Side-chain edits in a minibinder against a DUF2442 protein

The target was a DUF2442 domain-containing protein from Streptomycetaceae.

Target sequence: MSTAFDLDVWVREARRTPFPFTLSGVLFELPPAGELDKELLKKVNLDAPSATDIETLLKAGLGEQWPRFDEIPVPLAALGELFRQWQKHEGTPLGESPASTDS

Starting binder sequence: SGEDEEEYRRLLLRLRFLMLFMAMALKREDARQRGVSLEEPIRFFAEDAAEFIAENDVDEMIEFVLRNGGEDARRFFAAVLEEARRLLA

In silico complex, binder last:
Amino acid sequence: MSTAFDLDVWVREARRTPFPFTLSGVLFELPPAGELDKELLKKVNLDAPSATDIETLLKAGLGEQWPRFDEIPVPLAALGELFRQWQKHEGTPLGESPASTDS
Amino acid sequence: SGEDEEEYRRLLLRLRFLMLFMAMALKREDARQRGVSLEEPIRFFAEDAAEFIAENDVDEMIEFVLRNGGEDARRFFAAVLEEARRLLA
Repeated sequence: MSTAFDLDVWVREARRTPFPFTLSGVLFELPPAGELDKELLKKVNLDAPSATDIETLLKAGLGEQWPRFDEIPVPLAALGELFRQWQKHEGTPLGESPASTDS
Repeated sequence: SGEDEEEYRRLLLRLRFLMLFMAMALKREDARQRGVSLEEPIRFFAEDAAEFIAENDVDEMIEFVLRNGGEDARRFFAAVLEEARRLLA
């Protein structure tokens, strides 16, 4: 017996778990880098990343979280570490979370 | 299609490298502001570069830096790659 194509599963498997981090006791989430808008790559200046370029990437990732993040001073070293960890984060497909392993 | 999937993979790799490259730029500026050498940053990022090379085509990373980076970024990345090769040997 065939089953209907499960569009809900497909949509869940197209997304991956976010990268969580804390700053000043506040929890933030960033989507994995692969889920960012490709047009973003055309706007960033890599020779000398300005506050605008860094801000553009963080705003894209943080979305509605940005105003809260923007209020917190972040040392350059910590900001660099955030980007390093962010690019390393692949996440787990939502369909392969602990719930999927419970079979 | 297979070509669409390959293009997506390449775009993802470039985005990840962009973020790593920005991490390097921020670390270089932090070192400059603190008046310390780049030796520890180079060694630090060599581990990330080694992992990236194991997954990806290093020629694309070099092309990215040549296309988008300035002289400081190019010299730093070259040093990082040299150290990463030592880690992989």

Every structure and binding outcome here was predicted by computation, with no affinity measurement behind it.

1. Our first candidate, D48S in the binder's second helix, was a poorer predicted binder than the start. The aspartate had formed salt bridges with target R84 and K88. Serine still lay against R84 and hydrogen-bonded to it, so the missing negative charge was the likely cost. The start remained the running best.

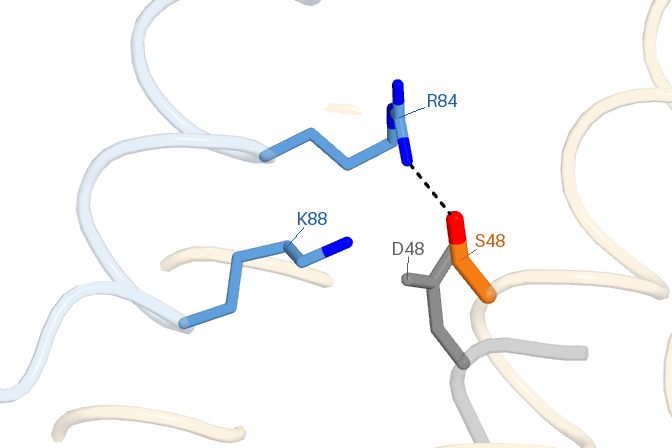
Binder edit D48S beside target R84 and K88, with the old side chain in gray, the new one in orange and target residues in blue. Throughout, dashed lines are the polar contacts of just the one model drawn; the description keeps to bonds found in a majority of the models.

2. Next came L15K+F21Y+D48L, which fell far behind in the prediction. In the first helix, binder L15 had rested on target L41, while binder F21 had no steady partner. The candidate could not be placed reliably on the target. Putting a charge at a hydrophobic contact and removing the acid at position 48 were both plausible causes, but the edits could not be separated.

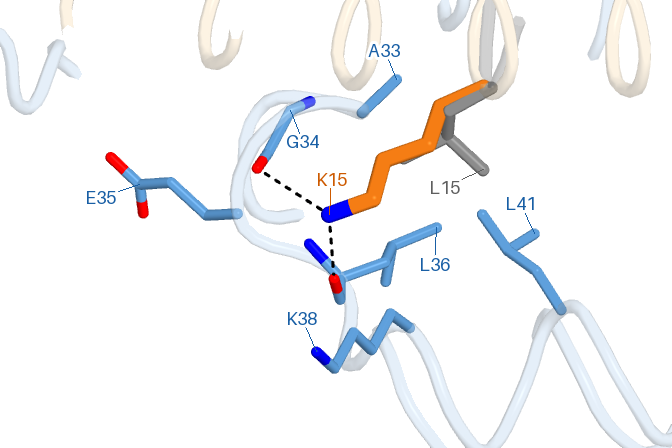
Binder edit L15K, with target L36, K38 and L41 among the residues drawn.

3. M19H, in the first helix, was expected to reduce affinity greatly. Methionine had nestled among target A33, F83, W86 and Q87, and with histidine no dependable binding position emerged. A rigid, polar ring probably suited this largely hydrophobic pocket less well than a flexible, nonpolar chain.

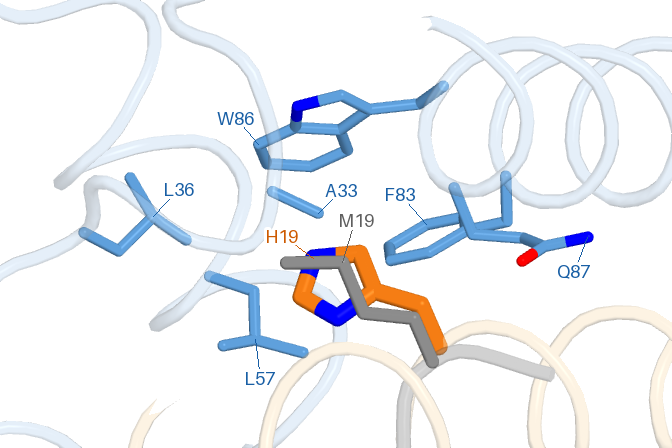
Binder edit M19H amid target A33, L36, L57, F83, W86 and Q87.

4. With K27Y, farther along that helix, the binder was predicted to bind more tightly. Lysine had made no lasting contact. Tyrosine lay across target A77, G80 and E81 and hydrogen-bonded to E81, while binder D30 gained a contact with target L76. The small alanine and glycine probably left a shallow surface that a flat ring could cover. This candidate became the running best.

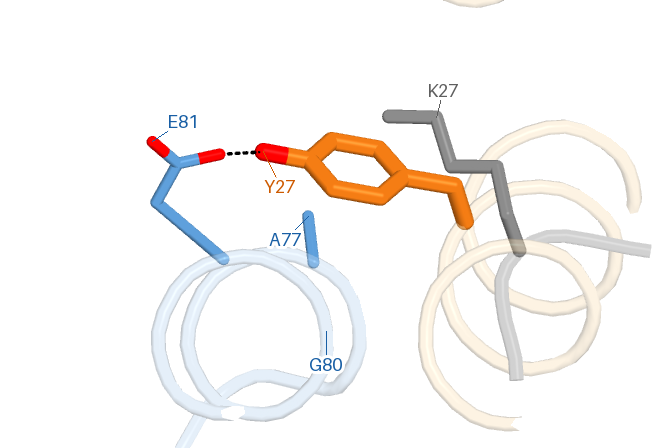
Binder edit K27Y beside target A77, G80 and E81.

5. R16G, in the first helix, gave a much poorer predicted binder than the running best. Arginine had hydrogen-bonded to target Q87, including its backbone, whereas glycine hardly reached that residue. New contacts elsewhere, such as binder L15 with target L36, did not compensate. Besides losing the hydrogen bonds, glycine may have loosened the helix.

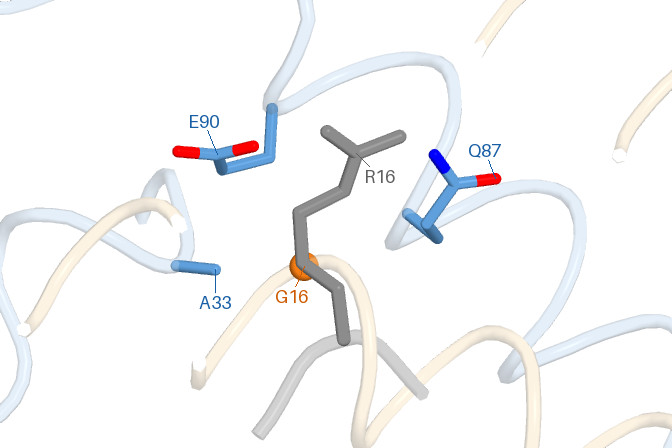
Binder edit R16G with target A33, Q87 and E90.

6. The combination R14F+E29H+F45L came out behind in the prediction. Binder R14 had only grazed target L46, and phenylalanine there settled on target L41. Histidine kept the contact that binder E29 had made with target L76, while leucine at position 45 largely withdrew from target R84. These mixed changes did not reveal which edit was responsible.

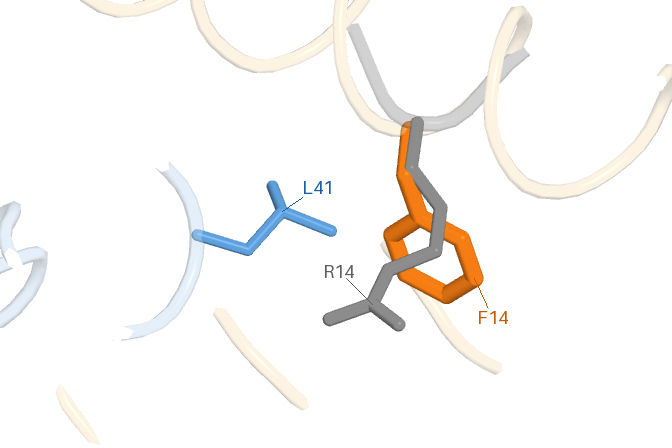
Binder edit R14F near target L41, with the old binder superimposed on the new pose.

7. A23R was predicted to bind far more weakly. In the first helix, alanine had fitted closely against target G80, F83 and R84, and the arginine version had no trustworthy placement. Most likely there was no room for a long side chain, particularly a positive one beside target R84.

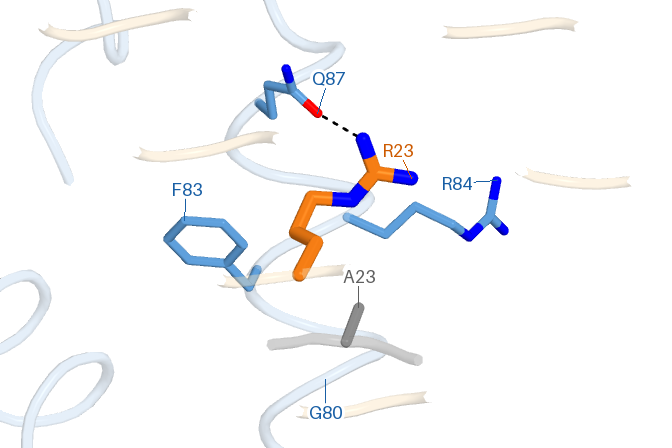
Binder edit A23R with target G80, F83, R84 and Q87.

8. F45L alone left predicted binding about the same. Phenylalanine in the second helix had leaned on target R84, and leucine only brushed it. That ring contact therefore seemed dispensable, which pointed to the other edits, or their combination, as the trouble in candidate 6. The running best kept F45.

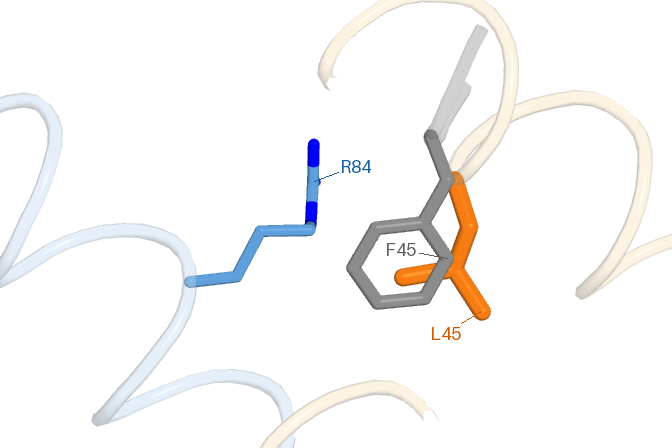
Binder edit F45L next to target R84.

9. Y27F came out level with the running best in the prediction. Phenylalanine still covered target A77, G80 and E81, but lacked the hydroxyl that had hydrogen-bonded to E81. This suggested that the ring supplied most of the benefit of K27Y. Tyrosine stayed.

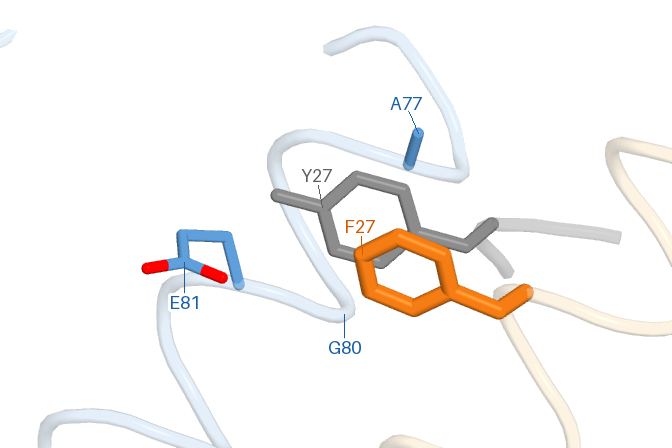
Binder edit Y27F alongside target A77, G80 and E81.

10. Q33R, late in the first helix, made little difference to expected affinity. Glutamine had skimmed target L76, and arginine lay more fully against it. The extra contact apparently added little, and the edit was not kept.

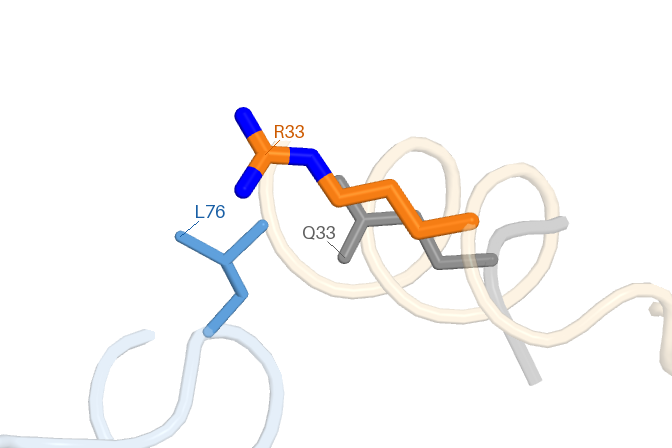
Binder edit Q33R near target L76.

11. In the third helix, F64Y gave an equally good predicted binder, or nearly so. Phenylalanine had touched target D47, whereas tyrosine touched L46 in the same target loop. Trading one loop neighbour for another brought no evident advantage, so the running best stood.

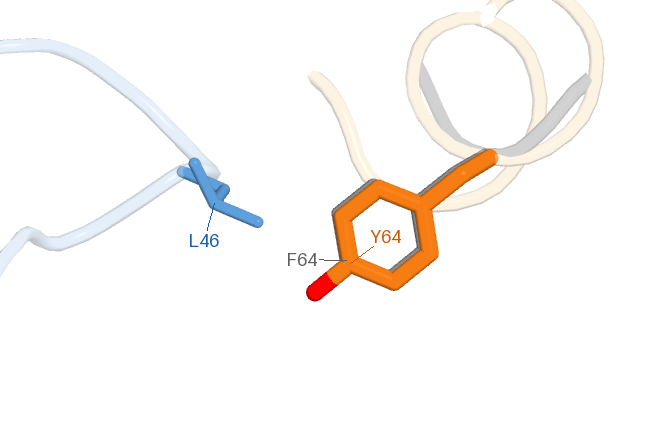
Binder edit F64Y by target L46, with the old binder overlaid on the new pose.

12. F44Y, in the second helix, left predicted affinity essentially unchanged. Tyrosine preserved the ring's contact with target R84 and added hydrogen bonds to target E81 and R84. Binder E51 gained a salt bridge with target K88, while binder D30 lost touch with target L76. The new polar bonds may have done little more than replace bonds to water. The edit was not adopted from this candidate.

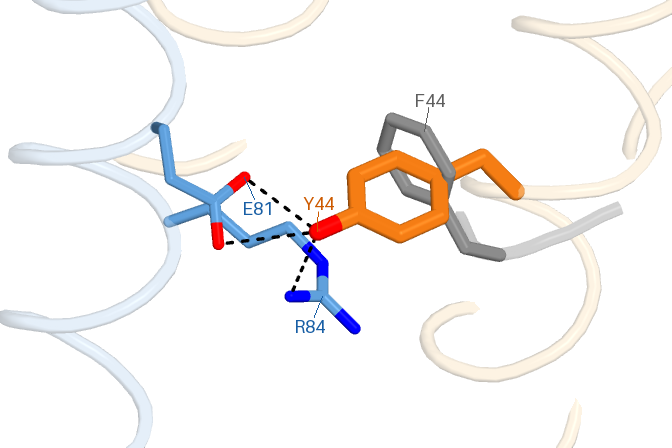
Binder edit F44Y with target E81 and R84.

13. M22F+Y27I+F45W was expected to reduce affinity sharply. Phenylalanine at position 22 met the same target residues as methionine had: P49, D53, I54, L57 and F83. Isoleucine at 27 kept target A77 and G80 but lost E81, and tryptophan at 45 stayed on target R84. The contacts hardly explained so large a drop, though crowding by bulkier side chains or loss of the ring at 27 may have contributed.

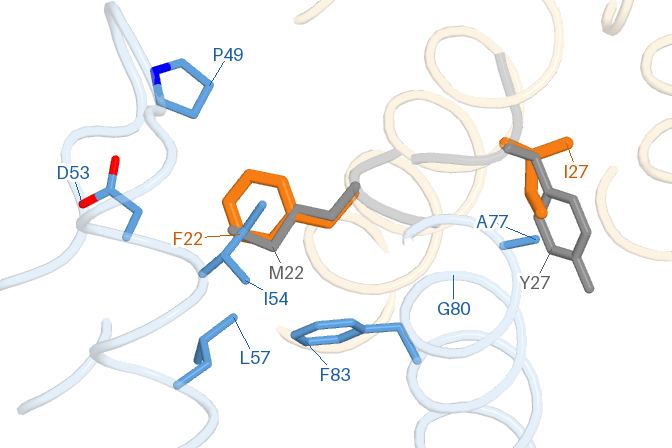
Binder edits M22F+Y27I with target residues including P49, I54, L57, A77, G80 and F83.

14. M22I+Y27A+D48R made a poorer predicted binder. Isoleucine at position 22 no longer reached target D53 or L57, and alanine at 27 lost the tyrosine's contacts. Arginine at 48 gave up the salt bridges and brought a positive charge close to target R84. Each edit offered a plausible cost, but none was isolated.

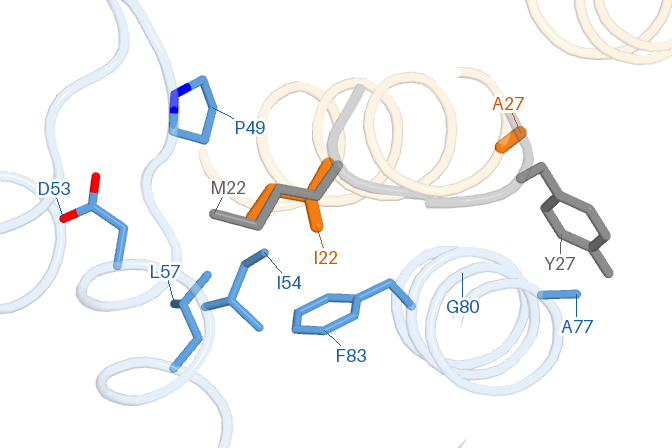
Binder edits M22I+Y27A with target P49, D53, I54, L57, A77, G80 and F83.

15. The prediction put R16G+D48S+F64R far behind the running best. Glycine again lost the hydrogen bonds to target Q87, and serine offered target R84 a hydrogen bond in place of the salt bridges. Arginine at position 64 touched target D47, as phenylalanine had. R16G and D48S had each been unfavorable alone, so the result said little about F64R.

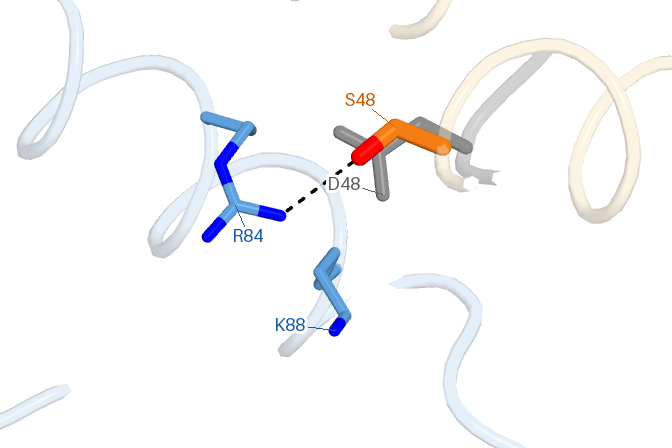
Binder edit D48S near target R84 and K88.

16. Y8A+F44Y+F64R came out ahead in the prediction. In the first helix, binder Y8 had hydrogen-bonded to the backbone of target G34 and rested on target K38, whereas alanine scarcely reached K38. Tyrosine at 44 again hydrogen-bonded to target E81 and R84, and arginine at 64 now formed a salt bridge with target D47. Since F44Y alone had been neutral, that charge pair was a plausible explanation, although no candidate isolated it. All three edits entered the running best.

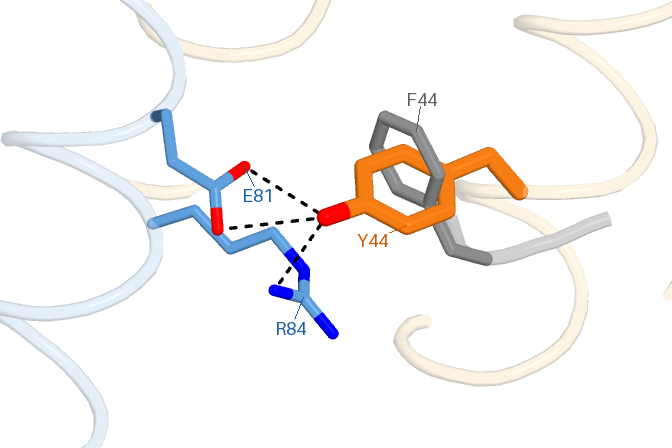
Binder edit F44Y beside target E81 and R84.

17. F21Q, in the first helix, was expected to enhance affinity. In the running best, phenylalanine had rested against target P49. Glutamine kept that contact and hydrogen-bonded to the backbone of target L46 and D47. Loops often leave backbone groups unpaired, which probably made an amide a good match here. Elsewhere, binder R14 gained contact with target L41, binder Q33 met target L76, and binder E51 formed a salt bridge with target K88. The edit was kept.

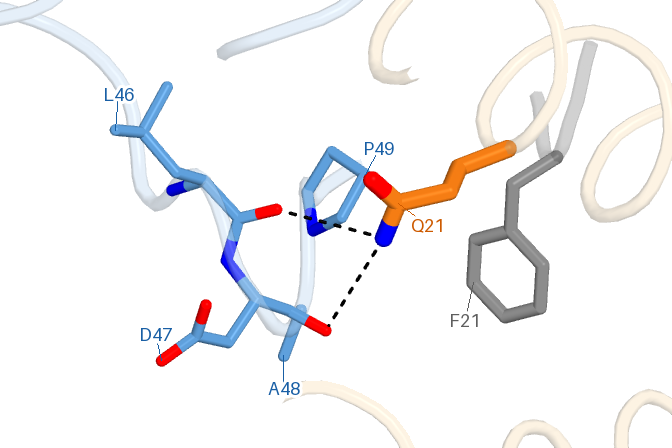
Binder edit F21Q with target L46, D47, A48 and P49.

The best design overall carried Y8A+F21Q+K27Y+F44Y+F64R. It was predicted to bind far more tightly than the start, through a confidently modelled interface.

Final binder sequence: SGEDEEEARRLLLRLRFLMLQMAMALYREDARQRGVSLEEPIRYFAEDAAEFIAENDVDEMIERVLRNGGEDARRFFAAVLEEARRLLA

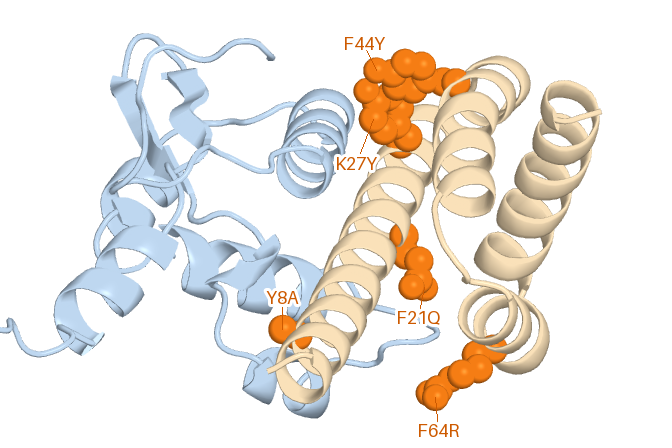
The whole final complex, with the target in pale blue, the binder in pale orange and the side chains that differ from the start as orange spheres.

So what did this target want from a binder? The predictions favored a first helix with a nonpolar face, where binder L15, L18, M19, M22 and L26 covered a surface that included target L41, L46, I54, L57, F83 and W86. They favored a flexible hydrophobic chain at binder position 19, a small residue at 23, and an aromatic ring at 27, either tyrosine or phenylalanine.

Around that core, they favored matched polar partners: binder R16 for target Q87, binder Q21 for the backbone of target L46 and D47, and binder D48 for target R84 and K88. Binder R64 opposite target D47 was also favored, though only as part of a combination. Binder positions 33, 44 and 45 tolerated the single edits tried. The choices to avoid, according to the predictions, were glycine at 16, histidine at 19, a long positive side chain at 23, and loss of the negative charge at 48.